Researcher: The target is a HicA family toxin from a type II toxin-antitoxin system: MRLPPELRSITVRELCAALERDGFVLDRQRGSHRVYYNPQDKRRVVIPYHRPGATLPYGTLKGIISDLGWTEEDFKRLKLL

The starting antibody Fv is: VH: QVQLVQSGAEVKKPGSSVKVSCKASGGTFSNRFISWVRQAPGQGLEWMGWIIPIIGYPNYAQKFQGRVIITADESSNTAYMELNSLKSEDTAVYYCAKDMNSGYHGIYVGTNSGLYIWGQGTMVTVSS VL: DIVLTQTPLSLPVSLGDQASISCRSSQSLVSTKGNNFLHWYLQKPGQSPKLLIYKASNRFSGVPDRFSGSGSGTDFTLKISRVEAEDLGVYFCSQDYNQTPITFGAGTKLELK

The two are predicted to dock like this:
């Protein structure tokens, strides 16, 4: 799936903020990794957080958005636009 | 294609320990969930625990808490399950298995989609 | 722990028969987003289990379309429209609703009459 042309490149920190807006909570942090958990849909996301200002590669961001089921309607709600 | 290859069969005495290895080939498992499941002869499947290798944090079934140690070595793409204080009822085939979802360059999204790749199994026999 | 009860425990068939296997869960396996975290495996003699159906109704890659899964909440069914020799073995349902613990049904042995 192609990301909308308006979607800006986001950082690891911004992805984590979007996860929190989508109902994920920080479940565990171990070393440089965070585990986020959404108690409503019972899903976990594991993220390396050693460079929270680093931007995500396009293919990585596209795959994450697809796996999370985020649609274009979600992008504004999650402050990705 | 990722394959999981386990260590060979073992015969153990009661009270001893066993450590079974599970090596990934044709890919990596470092950012995936690796589960250990056992099957006693003529019995069903019993989940023992899991680990996310990249963070090195295992979760254990309550029945095995205190007797099982699950670890992973990312550099060798190998997970381990060690079961201590063996009893005759621990005689079983021990499997490693991984979930369907792969990570994206260090980021993993879990979807609760079952265990799609299984090792060949390791028979552990506990007898006097 | 979530208990899964499979029926029947043994299912004798002739090749070409339709087969139906039930799995009942002690609590609901559906998330608020509608996903049913119930999966089906086939274990042939001397082999590891193989995933057939995930999330109640999705066939795993390479699984023939004679296999279908249905159900929601607490009651789930696996159907085989025309049994072939390669389908014989033990079928397990499994749940990972809270990711851990994972539990399995006791199994259903599909065998020739």
């Amino acid at each position: 799936m192609r990301l909308p042309p308006e979607l800006r490149s986001i950082t690891v920190r911004e992805l984590c903020a979007a996860l929190e807006r989508d109902g994920f909570v920080l479940d565990r942090q171990r070393g440089s990794h965070r585990v986020y958990y959404n108690p409503q849909d019972k899903r976990r996301v594991v993220i390396p957080y050693h460079r929270p200002g680093a931007t995500l590669p396009y293919g990585t961001l596209k795959g994450i958005i697809s796996d999370l089921g985020w649609t274009e309607e979600d992008f504004k709600r999650l402050k990705l636009l | 294609q990722v394959q999981l290859v386990q260590s060979g069969a073992e015969v153990k005495k009661p009270g001893s320990s066993v450590k079974v290895s599970c090596k990934a080939s044709g890919g990596t498992f470092s950012n995936r969930f690796i589960s250990w499941v056992r099957q006693a002869p003529g019995q069903g499947l019993e989940w023992m625990g899991w680990i996310i290798p990249i963070i090195g944090y295992p979760n254990y079934a309550q029945k095995f808490q205190g007797r099982v140690i699950i670890t992973a070595d990312e550099s060798s793409n190998t997970a381990y399950m060690e079961l201590n204080s063996l009893k005759s009822e621990d005689t079983a085939v021990y499997y490693c298995a991984k979930d369907m979802n792969s990570g994206y360059h260090g980021i993993y999204v879990g979807t609760n989609s079952g265990l799609y790749i299984w090792g060949q199994g390791t028979m552990v026999t506990v007898s006097s | 722990d979530i208990v899964l009860t499979q029926t029947p425990l043994s299912l004798p068939v002739s090749l070409g028969d339709q087969a139906s296997i039930s799995c009942r869960s002690s609590q609901s396996l559906v998330s608020t987003k509608g996903n049913n975290f119930l999966h089906w495996y086939l274990q042939k003699p001397g082999q590891s289990p193989k995933l057939l159906i995930y999330k109640a109704s999705n066939r795993f890659s390479g699984v023939p379309d004679r296999f279908s899964g249905s159900g929601s909440g607490t009651d789930f069914t696996l159907k085989i429209s025309r049994v072939e020799a390669e389908d014989l073995g033990v079928y397990f349902c499994s749940q990972d609703y809270n990711q851990t613990p994972i539990t399995f049904g006791a199994g259903t042995k599909l065998e020739l009459k």

Where do they meet?

Modeller: Mainly along the target's strand around Arg44 and Val46, and a helix carrying Thr60, Ile64 and Asp67, both engaged by CDR-H3. CDR-H2 lies near His33, and the light chain meets Gln40 to Lys42. Antibody residues carry H: or L: and are numbered sequentially along each chain; unprefixed residues are the target's. All structures and rankings here are computed, not measured.

Researcher: What does H:V109Y do in CDR-H3?

Modeller: It ranks worse. Valine nestles against Val45, Asp67 and Leu68, whereas the tyrosine variant cannot be placed reliably. The ring may be too large.

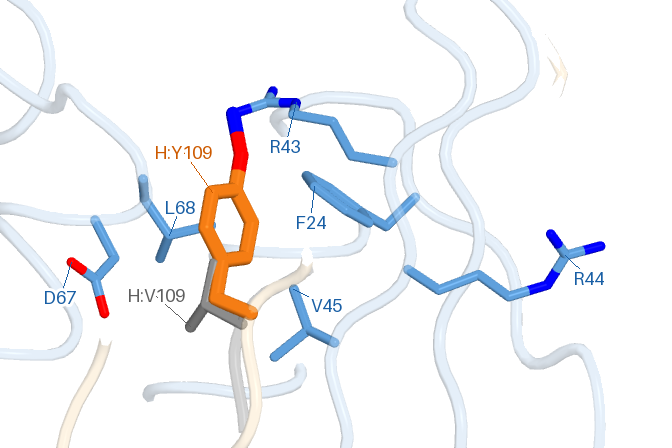
H:V109Y near Val45, Asp67 and Leu68, with the old side chain gray, the new orange and target residues blue. In every panel, a dashed line is a polar contact in that particular model; the text goes by what most predictions agree on, which may be fewer bonds.

Researcher: And H:I107L in CDR-H3 with L:Y97R in CDR-L3?

Modeller: The predicted effect is negative. Leucine keeps isoleucine's contacts with Ile47, Pro48 and Ile64. Arginine gives up tyrosine's packing on Lys42 and only grazes Asp41, while L:Gln99 loses its hydrogen bond to Arg44. Neither substitution can be blamed separately.

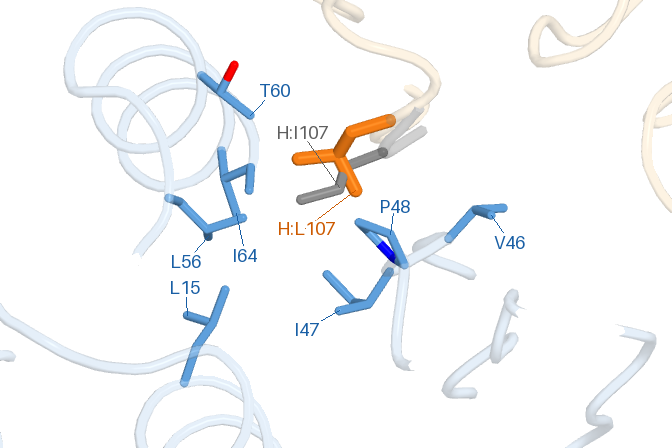
H:I107L beside Ile47, Pro48 and Ile64.

Researcher: What about H:Y57L in CDR-H2?

Modeller: The ranking hardly moves. Tyrosine lies against Arg28 and Arg30, leucine against Arg28 alone, suggesting the Arg30 contact is dispensable.

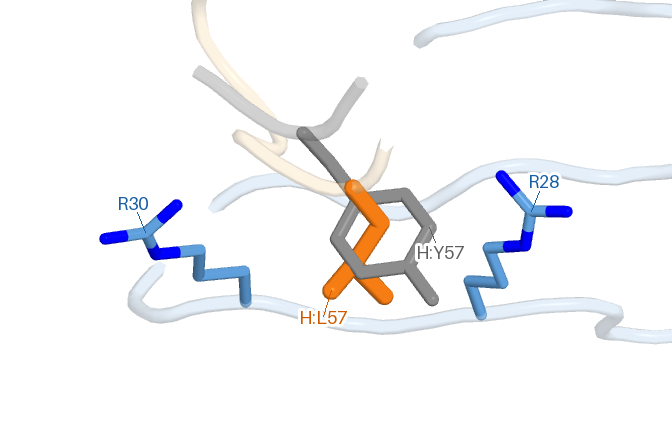
H:Y57L with Arg28 and Arg30.

Researcher: How does L:K33R in CDR-L1 fare?

Modeller: It ranks better and becomes the current lead. Lysine's salt bridge to Asp41 goes, but arginine packs against Asp41 and Arg43 and hydrogen-bonds to the Gly69 backbone. L:Asn98 also gains a hydrogen bond to Lys42. These additions may offset the like charge of nearby Arg43.

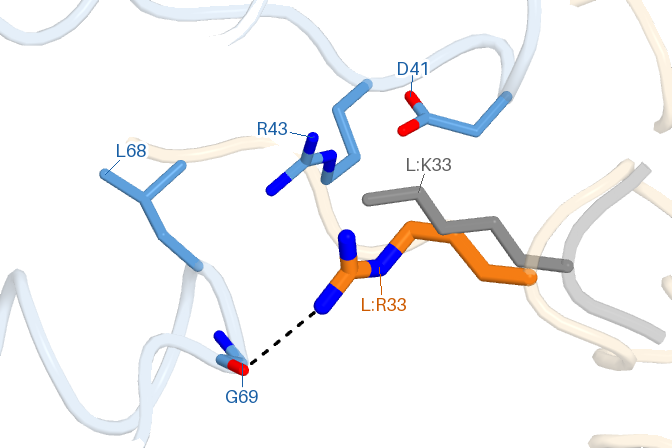
L:K33R among Asp41, Arg43 and Gly69.

Researcher: On that background, H:I55V in CDR-H2?

Modeller: The predicted effect is neutral. Isoleucine touches His33 and Val46 in the current lead; valine instead touches Val35 and makes a backbone hydrogen bond to Arg30, apparently an even trade.

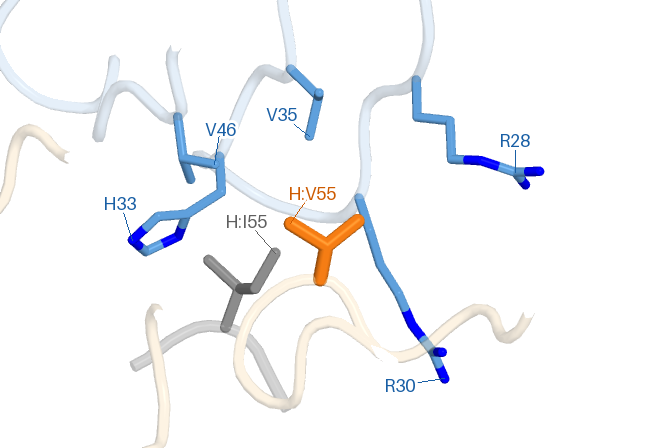
H:I55V near Arg30, His33 and Val35.

Researcher: And H:I107V?

Modeller: It ranks about the same. Although one carbon smaller, valine still reaches Ile47 and Ile64, which seems enough for this hydrophobic patch.

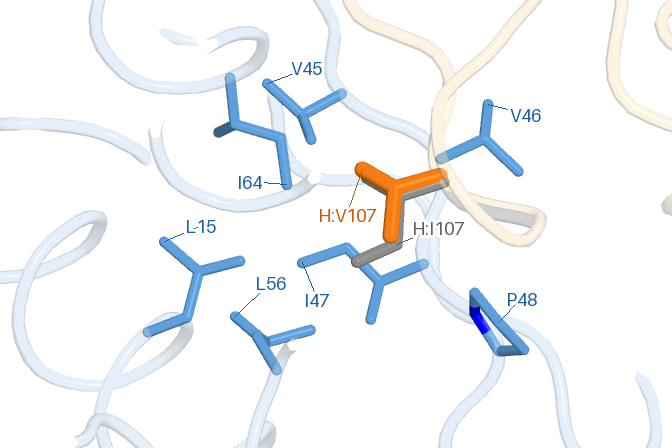
H:I107V beside Ile47 and Ile64.

Researcher: What if a step combines H:Y108N in CDR-H3 with L:F37T in CDR-L1?

Modeller: That ranks far worse. H:Tyr108 packs against Val46 and pairs with its backbone, while L:Phe37 rests on Lys42. The variant has no dependable pose. Losing both aromatic surfaces may be costly, but their shares are unknown.

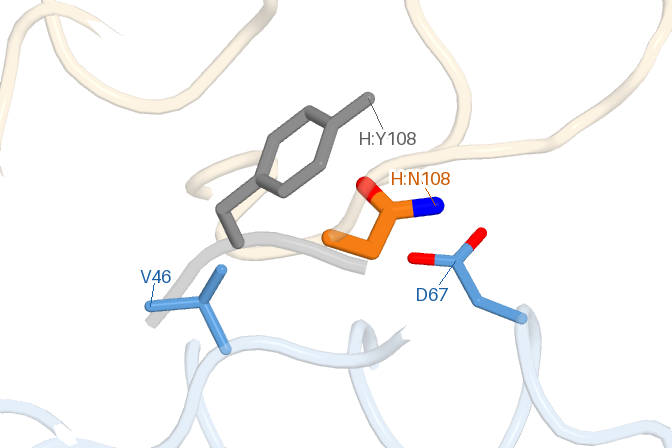
H:Y108N with Val46 and Asp67.

Researcher: What comes of H:Y104H in CDR-H3?

Modeller: The predicted effect is positive, so it joins L:K33R in the current lead. Like tyrosine, histidine lies along Thr60, Gly63, Ile64 and Asp67, hydrogen-bonding to Asp67. Elsewhere, H:Val109 regains contact with Val45, and L:Arg33 swaps its Gly69 bond for an Asp41 salt bridge. The smaller ring may let its neighbours settle; its own contacts don't explain the gain.

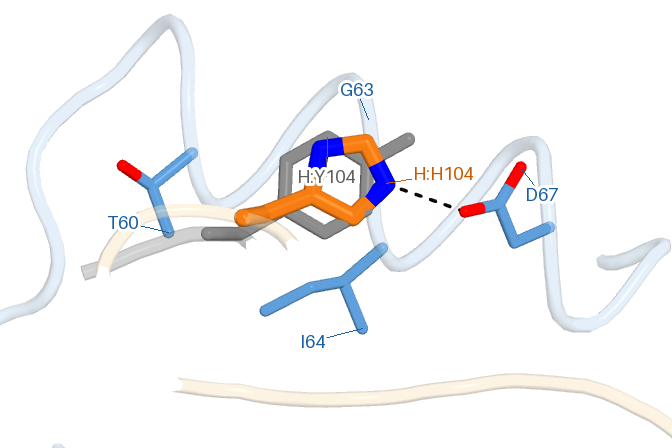
H:Y104H against Thr60, Gly63, Ile64 and Asp67.

Researcher: How about H:G56Y in CDR-H2 with L:T32N in CDR-L1?

Modeller: Together they rank worse. Tyrosine packs against Arg30, which glycine scarcely reached. Asparagine still touches and hydrogen-bonds to Gln40, but threonine's bonds to that residue's backbone disappear. Either substitution could be responsible.

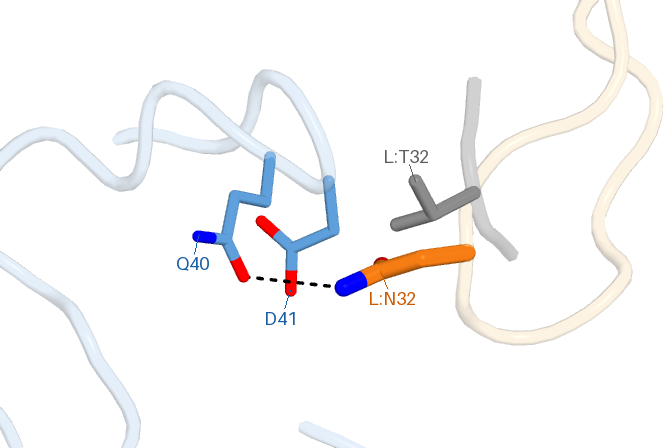
L:T32N beside Gln40 and Asp41.

Researcher: And H:Y108L?

Modeller: It ranks worse. Tyrosine's packing and backbone pairing with Val46 vanish in this model, leaving leucine just brushing Arg44, Val45 and Asp67. The ring may help seat the loop.

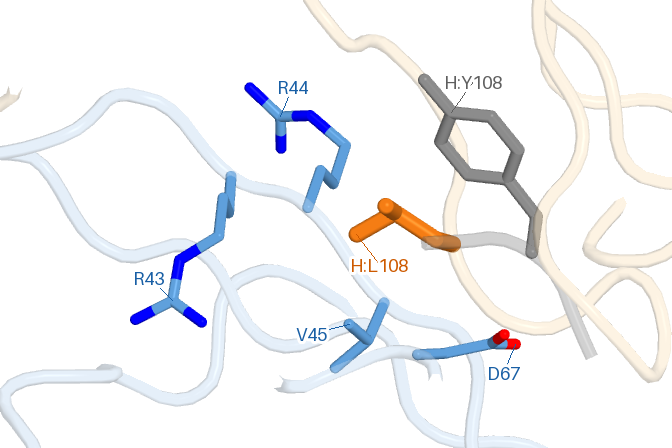
H:Y108L near Arg44, Val45 and Asp67, with the old binder laid onto the new pose.

Researcher: What does H:T111E do in CDR-H3?

Modeller: Its predicted effect is negative. Both side chains lean on Arg43, but glutamate forms no salt bridge, and H:His104 loses contact with Ile64. An unpaired carboxylate may pay for shedding water without compensation.

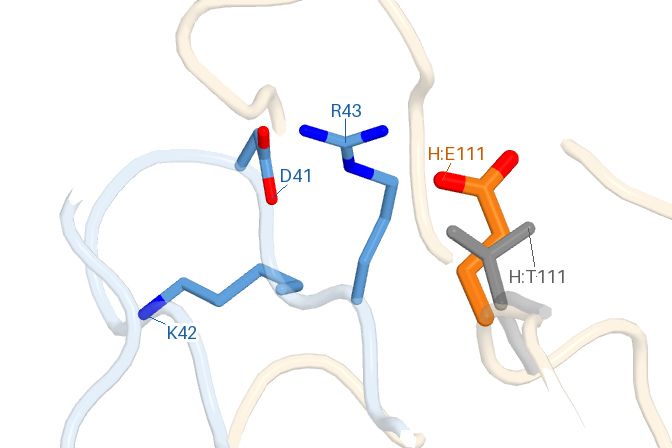
H:T111E near Asp41, Lys42 and Arg43.

Researcher: And H:G106L in the same loop?

Modeller: This step ranks worse. Leucine, like glycine, only skims Val46 and Pro48, while H:His104 loses its Asp67 hydrogen bond. Glycine's backbone freedom may matter here.

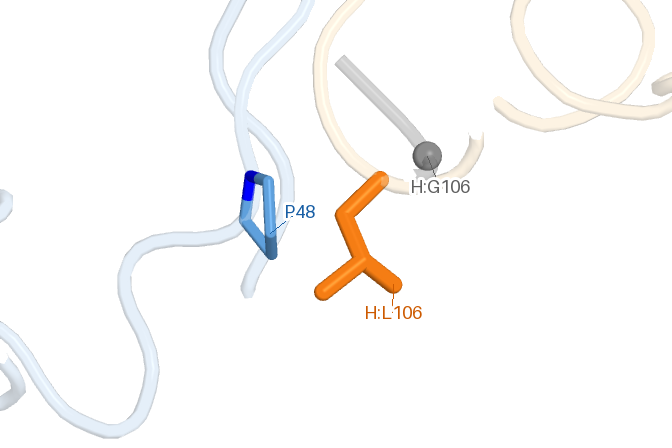
H:G106L beside Pro48.

Researcher: What about H:P53L in CDR-H2?

Modeller: The ranking is essentially unchanged. Neither residue keeps a steady hold on the target, which probably explains the tolerance.

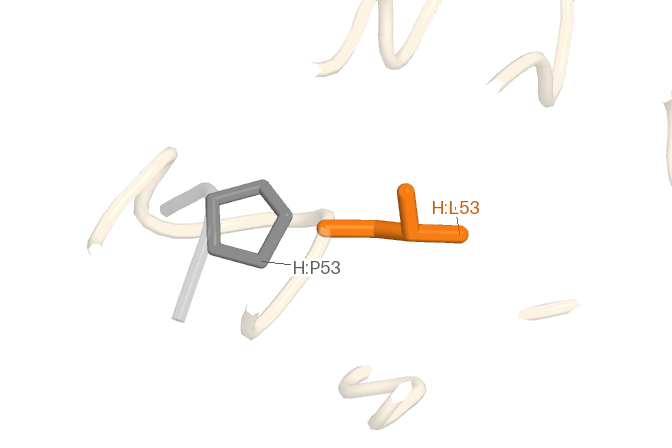
H:P53L, with no target residue close enough to draw.

Researcher: And nearby, H:I55D?

Modeller: It ranks about level with the current lead. A salt bridge to Arg28 replaces packing on His33, so this position seems to accept quite different chemistries.

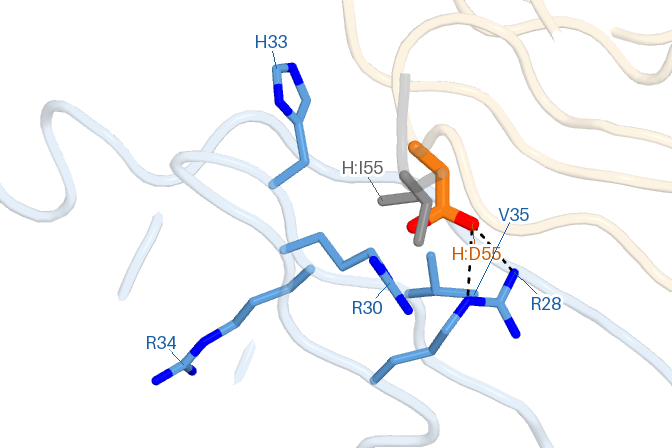
H:I55D near Arg28, Arg30 and His33.

Researcher: How does L:R33G fare?

Modeller: There is little predicted effect. Glycine loses arginine's packing on Asp41 and Arg43 and its salt bridge, but also removes a positive charge beside Arg43. These may cancel, which cautions against treating arginine's contacts as essential.

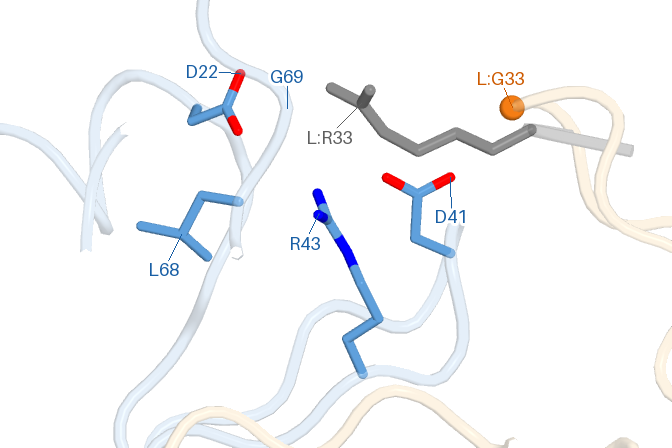
L:R33G with Asp41, Arg43 and Gly69.

Researcher: What happens with H:V109K?

Modeller: It ranks far worse. Valine fits against Val45, Ile64, Asp67 and Leu68; lysine merely grazes Asp67, and H:His104 and H:Ile107 lose contacts too. Taken with the tyrosine result, this suggests a snug site suited to a small hydrophobic residue, despite the nearby acid.

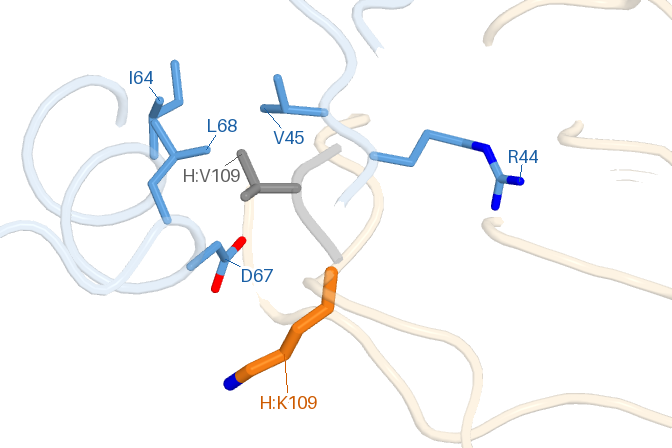
H:V109K among Val45, Ile64, Asp67 and Leu68.

Researcher: And H:Y108L with H:N112T, both in CDR-H3?

Modeller: The pair ranks worse. Here leucine preserves the packing and backbone pairing with Val46, so it need not break them. Threonine loses asparagine's hydrogen bond to Arg44, but the cost is unclear, since H:Y108L alone also ranks worse.

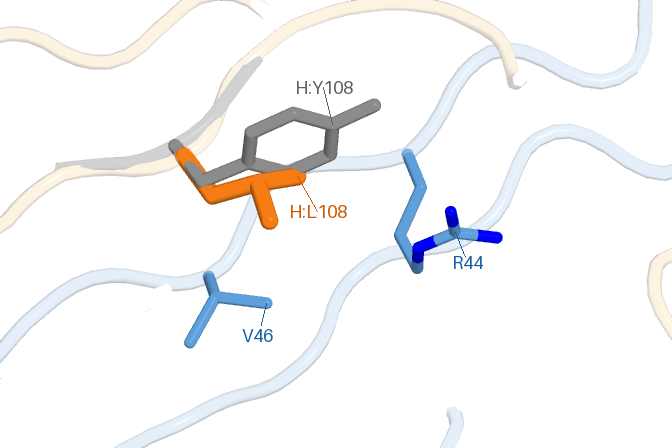
H:Y108L beside Arg44 and Val46.

Researcher: And H:Y108L with H:G110F, in that same loop?

Modeller: The pair ranks better and becomes the current lead. Leucine keeps the Val46 contacts. Phenylalanine retains glycine's backbone pairing with Arg44 and adds packing on Arg44 and Val46. Among other shifts, H:Ser102 gains a hydrogen bond to Asp67, and L:Arg33 trades its salt bridge for the Gly69 bond. Because H:Y108L alone ranks worse, the gain points to H:G110F, plausibly through its ring covering the strand. Its effect alongside H:Tyr108 is unknown.

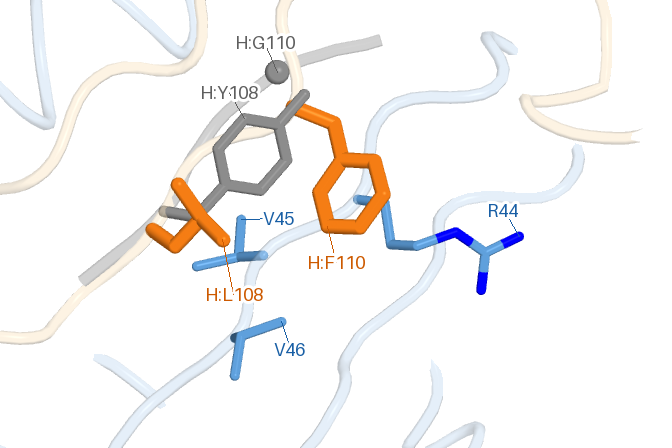
H:Y108L and H:G110F along Arg44, Val45 and Val46.

Researcher: Which design is best overall?

Modeller: The one carrying L:K33R, H:Y104H, H:Y108L and H:G110F. It ranks far better than the start, with a confidently predicted interface: VH: QVQLVQSGAEVKKPGSSVKVSCKASGGTFSNRFISWVRQAPGQGLEWMGWIIPIIGYPNYAQKFQGRVIITADESSNTAYMELNSLKSEDTAVYYCAKDMNSGHHGILVFTNSGLYIWGQGTMVTVSS VL: DIVLTQTPLSLPVSLGDQASISCRSSQSLVSTRGNNFLHWYLQKPGQSPKLLIYKASNRFSGVPDRFSGSGSGTDFTLKISRVEAEDLGVYFCSQDYNQTPITFGAGTKLELK

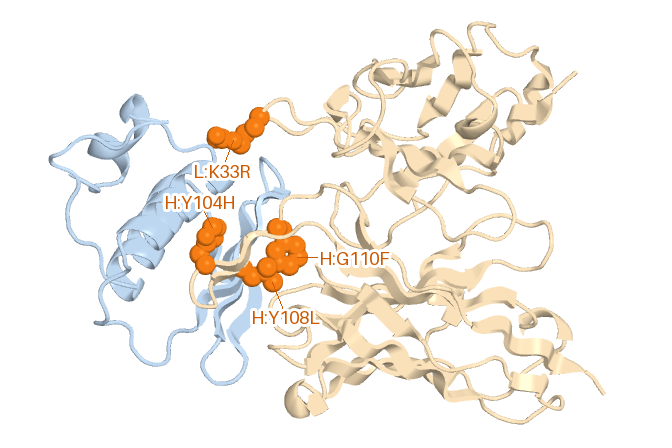
The final complex, with the target pale blue, the binder pale orange and side chains that differ from the start as orange spheres.

Researcher: So what does this target want from a binder?

Modeller: The predictions favor a CDR-H3 whose backbone pairs with Val46 and Arg44 through H:108 and H:110, with an aromatic ring at one of those positions, best as phenylalanine at H:110 beside leucine at H:108. They favor compact valine at H:109, isoleucine or valine at H:107 against Ile47 and Ile64, and histidine at H:104 bonding to Asp67. Around this core, the best design keeps L:Phe37 and L:Tyr97 on Lys42. Arginine is preferred to lysine at L:33, although glycine does about as well as arginine, and H:53, H:55 and H:57 tolerate the substitutions tried.

They disfavor bulk or positive charge at H:109, leucine in place of H:Gly106, glutamate at H:111, and removing the H:108 ring without adding one at H:110.